# Shaping a minibinder against BtrO

The target is BtrO, the 4-(gamma-L-glutamylamino)butanoyl-[BtrI acyl-carrier protein] monooxygenase of Niallia circulans. The sequence used here may cover only one domain.

Target sequence: MDNKERNTLYQVVYAISGVTGEDGDELVETFKQGPMEVDKRDFFEIVQRVESLFDCTLDMNLEGPYLIHADEIVTKITKLNV

The site is a mostly helical surface with adjoining loops, where exposed hydrophobic side chains lie among many charged ones. A 92-residue minibinder meets it with helix 1, helix 3 and an N-terminal loop.

Starting binder: MERPRNKAQLKDKLTFYLETIERLHRMVLEKKKEPGLSGEDLAILDAMLVNLDPLRKVVQNALKIGDVKILDAVYDEAAENMIKWYTQFSKI

Predicted complex (target, then binder):
Amino acid sequence: MDNKERNTLYQVVYAISGVTGEDGDELVETFKQGPMEVDKRDFFEIVQRVESLFDCTLDMNLEGPYLIHADEIVTKITKLNV
Amino acid sequence: MERPRNKAQLKDKLTFYLETIERLHRMVLEKKKEPGLSGEDLAILDAMLVNLDPLRKVVQNALKIGDVKILDAVYDEAAENMIKWYTQFSKI
């Protein structure tokens, strides 16, 4: 439970909430249970918001499956910022 | 996944698509600087440049008008085109 990772998680959750409309606290609980499946359009929008927020490039596969692994995104962002 | 989209949600999504359009535009310009691109790839990139500006104007106009039915239709258009163009870009 790194403070940097916790901060990044909440920023990622906020971006996802902006796309799906789901409450941030509910999203946190969802991600405790595993990845979240979304449709292609939501997947694209989530990735674009996260890449814009952190000025990064995620390896996005638009052919599917469309799974949001919040822990993997947070880990990748944390390592990119050294 | 739910599709009830109200005016505020549509305005937020379209405002972000303006940023997405600008980002792809910059990505295309930077990509064109790379050596070794095929004529076919260059034509695809040039087509994106031609089509991004009209889409941006359509989105800006929808935001100005603010009618929920117009916002919803333009959101569907923007999402469909940007996903298509981003997918094409990723293969270059």

On the target, F44 is flanked in sequence by K40, R41 and D42 on one side and E45, Q48, R49 and E51 on the other. All structures and effects described here are computed, and none comes from an experiment. Each mutant is made from and compared with the incumbent, the best design so far, and mutations are always in the binder.

## 1. What do M1K and F16E do?

Predicted affinity decreases, so the starting design stays. F16, on helix 1, lies against the target's Q48, R49 and S52, whereas glutamate reaches only R49. In the binder's loop, lysine gives up M1's contact with target D39, although nearby R3 gains contacts. Losing the broad aromatic surface is a plausible cost, but the two mutations cannot be separated.

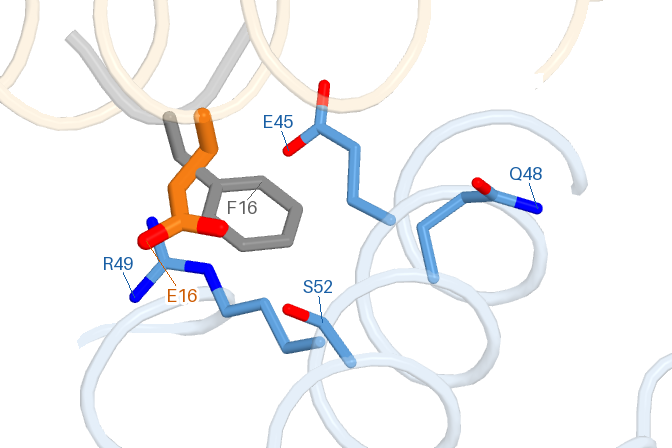
F16E beside target E45, Q48, R49 and S52, with the old side chain gray, the new one orange and the target's residues blue. Here and below, any dashes link polar atoms that lie close in one sampled model; the description keeps to bonds found in a majority of the models.

## 2. How does the binder fare with Y75L and D76T?

This mutant is predicted to bind more weakly. On helix 3, Y75 rests against the target's R41 and E45 and hydrogen bonds to E45, while D76 forms a salt bridge with R41. Leucine and threonine only graze R41. The pair removes both a hydroxyl and a negative charge that appear well suited to this charged patch.

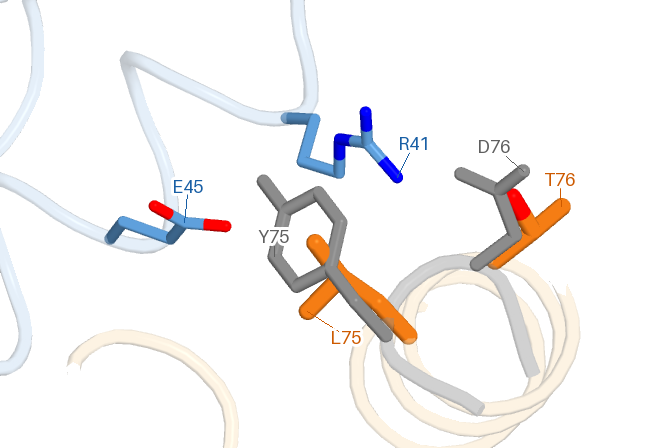
Y75L and D76T with target R41 and E45.

## 3. What follows from M1R, A79D and I83V?

Computed binding goes down sharply. In the incumbent, the loop's M1 touches target D39, while on helix 3, A79 meets target R41 and I83 covers K40, R41 and F44. The mutant cannot be placed reliably on the target, so its contacts are unknown. Burying a charge at position 79 may be costly, though any of the three mutations could contribute.

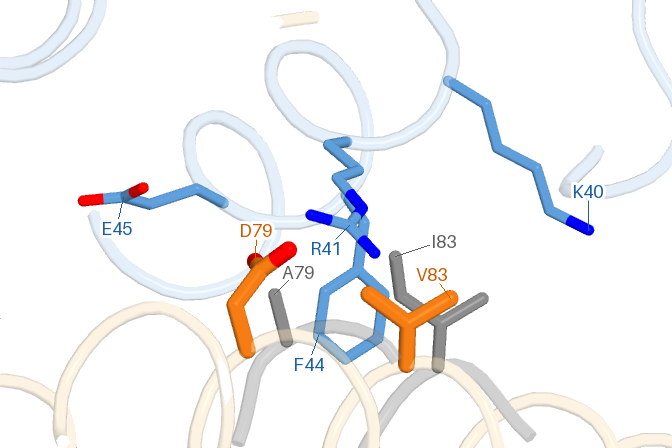
I83V and A79D with target K40, R41, F44 and E45.

## 4. What is the effect of K13R with Y75R?

The pair is expected to hurt considerably. On helix 1, arginine preserves K13's bonds to the target's V19 backbone and E45 side chain, and adds a salt bridge to D42. At position 75, it replaces tyrosine's packing and hydrogen bond with a positive charge near target R41. Repulsion there is a reasonable suspect, but K13R may share the blame.

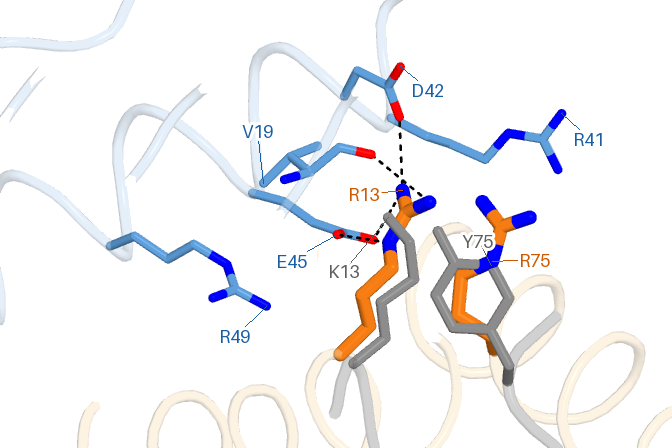
K13R and Y75R among target V19, R41, D42, E45 and R49.

## 5. How do K13Y and R23L affect binding?

Predicted affinity falls steeply. Both mutations remove positive charges from helix 1: K13 pairs with target E45, and R23 pairs with target E51 while hydrogen bonding to the backbone of C56. Leucine's side chain can make neither kind of bond. No dependable model of this complex emerges, however, so the cause remains open.

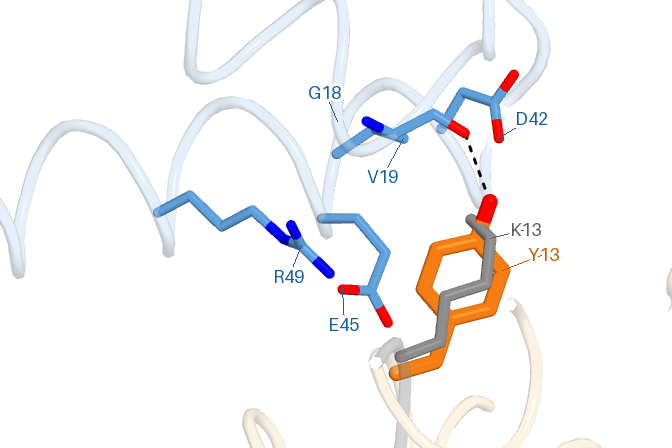
K13Y near target V19, D42, E45 and R49.

## 6. What happens with K13D, Y75L and Y86M?

The mutant is predicted to bind far more weakly. K13D reverses the charge facing target E45, Y75L removes a hydrogen bond donor to that same residue, and Y86M takes away a helix 3 ring that covers target F44 and Q48. These are only possible costs, since the mutant's position on the target is uncertain.

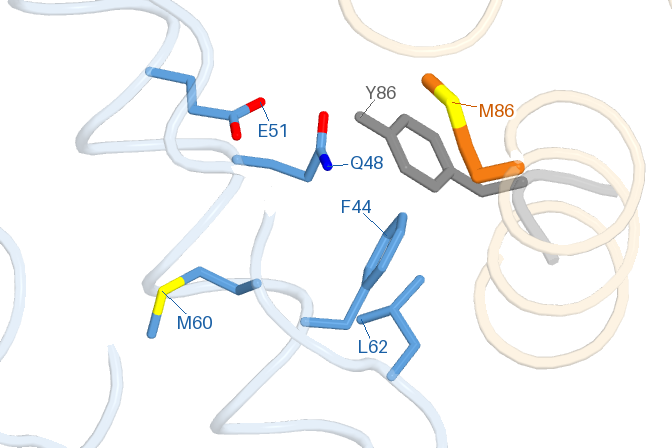
Y86M with target F44, Q48, E51, M60 and L62.

## 7. What comes of combining F16D, E19Y and Y86R?

Computed binding goes down. On helix 1, D16 forms a salt bridge with target R49 but gives up phenylalanine's contacts with Q48 and S52, and position 19 loses its faint touch on S52. On helix 3, R86 leaves target Q48, keeps F44, and reaches E51, M60 and the L58 backbone. The binder's R23 meanwhile moves its salt bridge from E51 to D55. The lost packing may outweigh the new polar bonds.

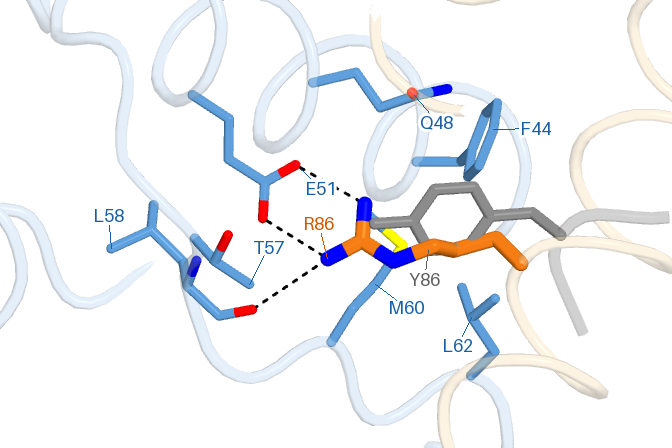
Y86R with target F44, Q48, E51, L58 and M60.

## 8. What does M82R do?

Predicted affinity decreases. M82, on helix 3, lies against target F44, whereas arginine hydrogen bonds to Q48 instead. The binder shifts, and its Y17 and T20 also lose contact with F44. This suggests that a nonpolar side chain at position 82 helps seat both helices around the target's ring.

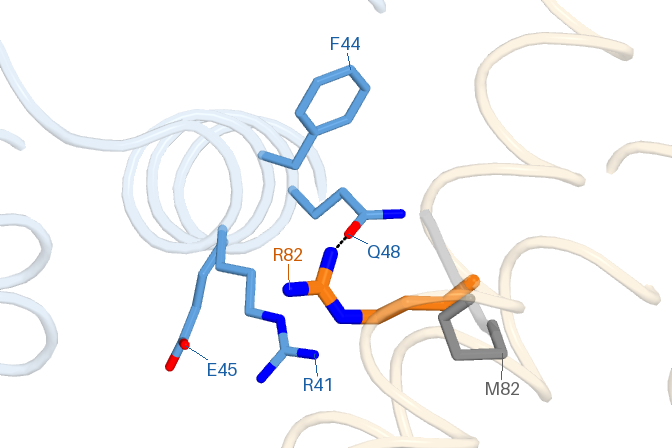
M82R beside target R41, F44, E45 and Q48.

## 9. How does Y75L fare alone?

By itself, it is expected to hurt. Leucine only brushes the target's R41 and E45, where tyrosine packs against both and donates a hydrogen bond to E45. A new salt bridge from binder K13 to target D42 does not compensate. Tyrosine's reach and hydroxyl probably matter here, and their loss could account for the outcome of mutant 2.

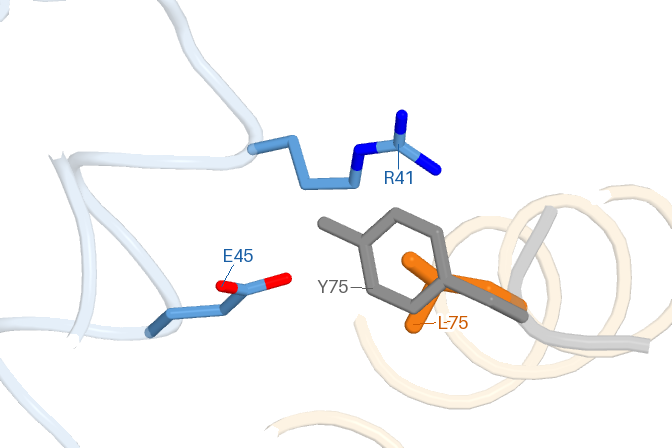
Y75L with target R41 and E45.

## 10. What about I83V alone?

Computed binding goes down slightly. Valine, one carbon smaller, retains the target's K40 and F44 but no longer reaches R41, and a few contacts appear elsewhere. So mild a penalty suggests that I83V alone does not explain the large drop in mutant 3.

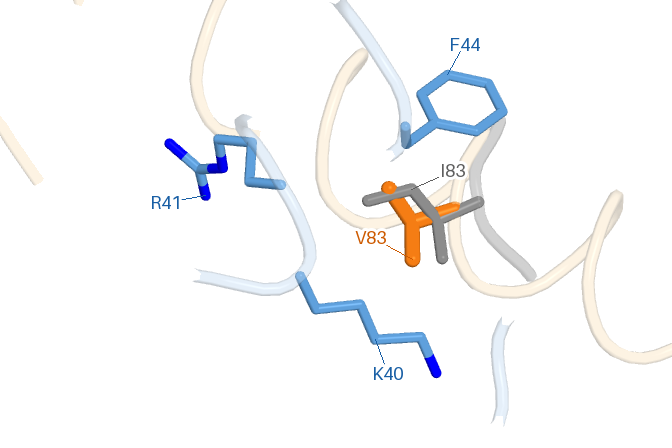
I83V against target K40, R41 and F44.

## 11. What changes with A79T and Y86K?

Predicted affinity increases slightly, and this mutant becomes the incumbent. On helix 3, T79 keeps alanine's contact with target R41 and adds F44. K86 exchanges tyrosine's packing on target F44 and Q48 for a salt bridge to E51 and contact with L62.

On the binder's helix 1, R23 gains a salt bridge to target D55, while K13 loses the V19 backbone and Y17 loses E45. The small net gain cannot be assigned to either mutation.

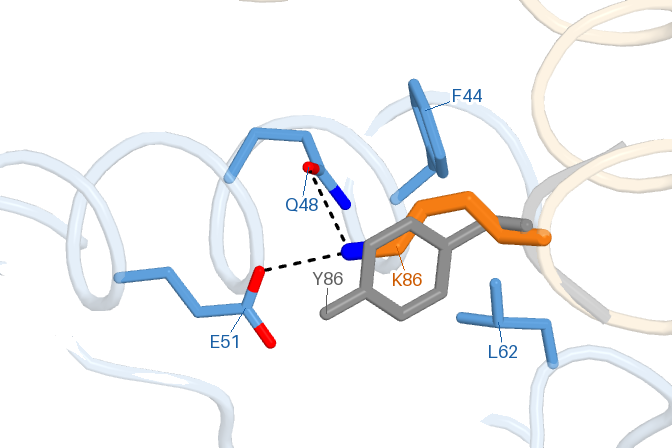
Y86K with target F44, Q48, E51 and L62, the old binder superimposed on the new pose.

## 12. What does K86I do?

This mutant is predicted to bind much more weakly, so K86 stays. Isoleucine touches target Q48 but gives up the E51 salt bridge and the L62 contact. The binder's R23 also loses its bridge to D55, and its Y17 leaves F44. A long, positive side chain appears to suit this acidic end of the site far better than a branched, nonpolar one.

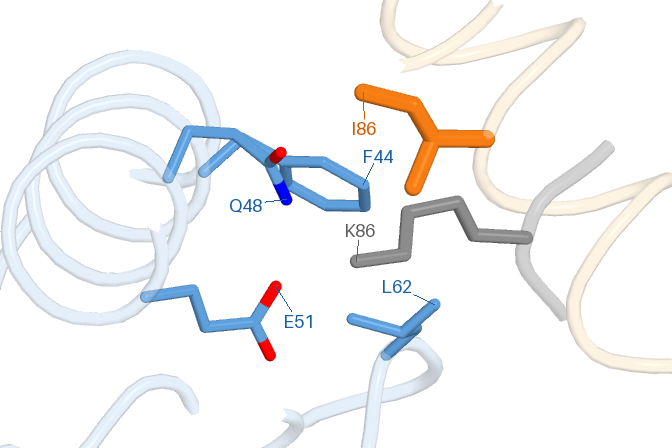
K86I beside target F44, Q48, E51 and L62.

## 13. How does I83Y compare?

Computed binding goes down. Tyrosine retains the target's K40 and F44, extends to M60 and hydrogen bonds to the N61 backbone. Farther along the binder, however, T87 and K91 lose target E63, and R23 loses S52. Accommodating the ring and its hydroxyl may disturb more than the local contacts repay.

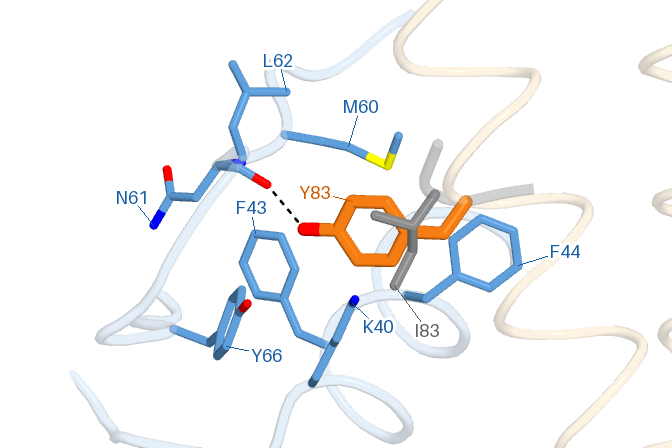
I83Y among target K40, F44, M60 and N61.

## 14. What is the effect of R3T with K13R?

Predicted affinity decreases greatly. In the binder's loop, T3 makes a hydrogen bond to target D42 where R3 has a salt bridge. R13 retains lysine's contacts with target E45 and adds D42 and the V19 backbone. The contacts do not readily explain so large a loss. Both mutants carrying K13R fare poorly, but neither isolates it.

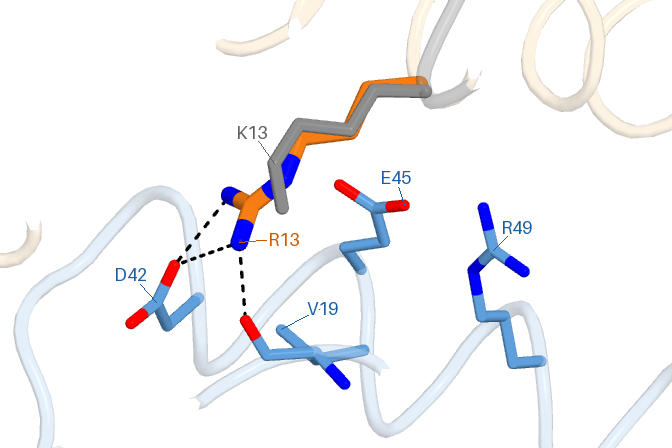
K13R with target V19, D42, E45 and R49.

## 15. What happens with K13S?

The mutant is predicted to bind more tightly and takes over as the incumbent. Serine replaces lysine's packing and salt bridge at target E45 with a hydrogen bond. In the binder's loop, E2 gains a salt bridge to target R41, and R3 settles against target T20. A small polar residue may satisfy E45 while leaving room for the loop to approach.

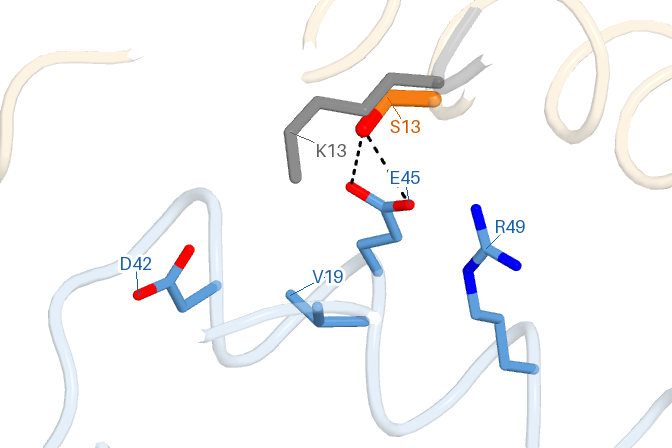
K13S with target V19, D42, E45 and R49.

## 16. How does the binder respond to Y17R and T87K?

These mutations are expected to hurt badly. On helix 1, Y17 lies over the target's F44 and E45, and arginine trades both for a hydrogen bond to Q48. On helix 3, K87 packs against target L62, which threonine only skims. The resemblance to M82R points to lost cover of F44, although Y17R is not tested alone.

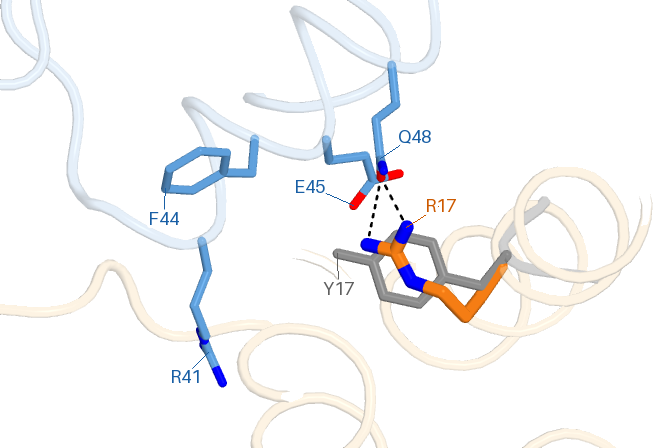
Y17R near target R41, F44, E45 and Q48.

## 17. What do T20V, E22A and D76T do together?

Computed binding goes up slightly, and all three are carried forward. On helix 1, V20 meets target Q48 as threonine does, and position 22 has no lasting target contact before or after. On helix 3, T76 hydrogen bonds to target R41 in place of aspartate's packing and salt bridge.

The binder's F16 gains packing on target E45, and its R23 on E51, while some other contacts disappear. A subtle reseating may be responsible, but no single mutation can take the credit.

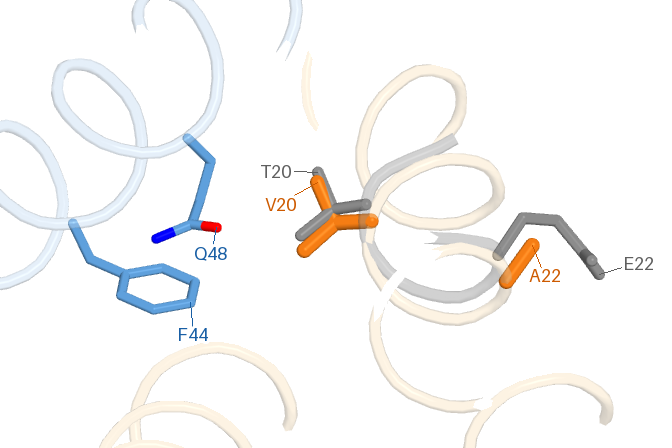
T20V and E22A with target F44 and Q48.

## 18. What results from F16N and D72Q?

Predicted affinity drops sharply. F16 spans the target's E45, Q48, R49 and S52, while asparagine meets only R49. On helix 3, glutamine gives up D72's salt bridge and scarcely reaches target R41. Either loss could matter, though the shrunken footprint at position 16 repeats what happens with glutamate and aspartate.

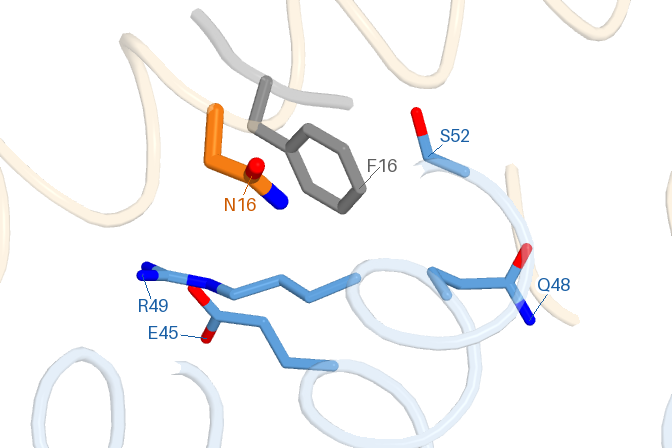
F16N against target E45, Q48, R49 and S52.

## 19. How does I83F compare?

Computed binding is essentially unchanged, and the incumbent keeps I83. Phenylalanine retains the target's K40, F44 and L62 and spreads onto F43, M60, N61 and Y66, while binder K86 loses L62. A ring evidently fits, hinting that tyrosine's difficulty lies in its hydroxyl, although the two are tested in different backgrounds. The contacts do not explain why the wider packing brings no gain.

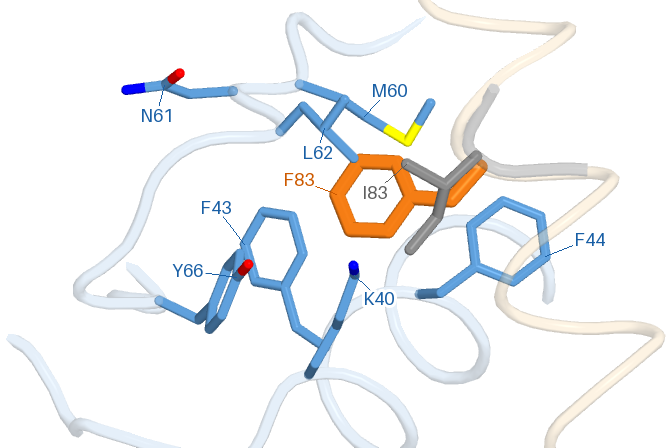
I83F among target K40, F43, F44, M60, N61, L62 and Y66.

## The resulting design

The best design is mutant 17, which carries K13S, T20V, E22A, D76T, A79T and Y86K. It is predicted to bind far more tightly than the start, and its interface is modelled with confidence.

Final binder: MERPRNKAQLKDSLTFYLEVIARLHRMVLEKKKEPGLSGEDLAILDAMLVNLDPLRKVVQNALKIGDVKILDAVYTEATENMIKWKTQFSKI

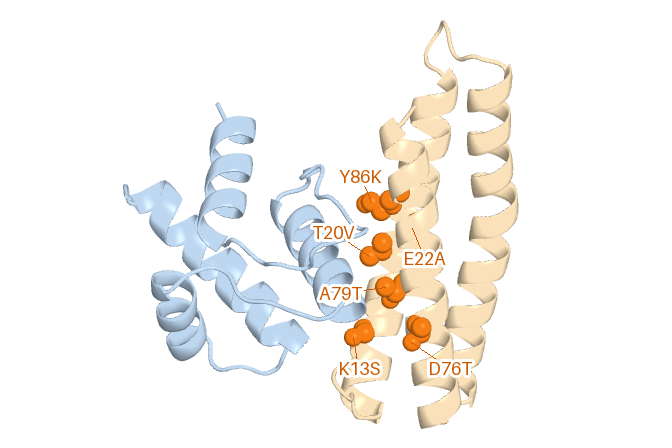
The whole final complex, with the target pale blue, the binder pale orange and the side chains that differ from the start as orange spheres.

## What does BtrO want from a binder?

The predictions favor uncharged packing at the center of the site. The binder's Y17, T79, M82 and I83 surround target F44, while the ring of F16 spans the target's E45, Q48, R49 and S52. Position 83 does about equally well with isoleucine or phenylalanine, slightly less well with valine and worse with tyrosine.

Around that center, they favor well-placed polar groups. The binder's small S13 and aromatic Y75 both hydrogen bond to target E45. Its positive R23 and K86 pair with target E51, and its E2, D72 and T76 offer acidic or hydroxyl partners to target R41.

Single mutations argue against arginine at binder position 82, leucine at 75 and especially isoleucine at 86. Combined mutations warn, less conclusively, against polar replacements for F16, arginine at 13, 17 or 75, aspartate at 79 and removal of R23. Added contacts alone are a poor guide here: the predictions favor designs that keep the target's F44 covered and match the charges around it without disturbing that packing.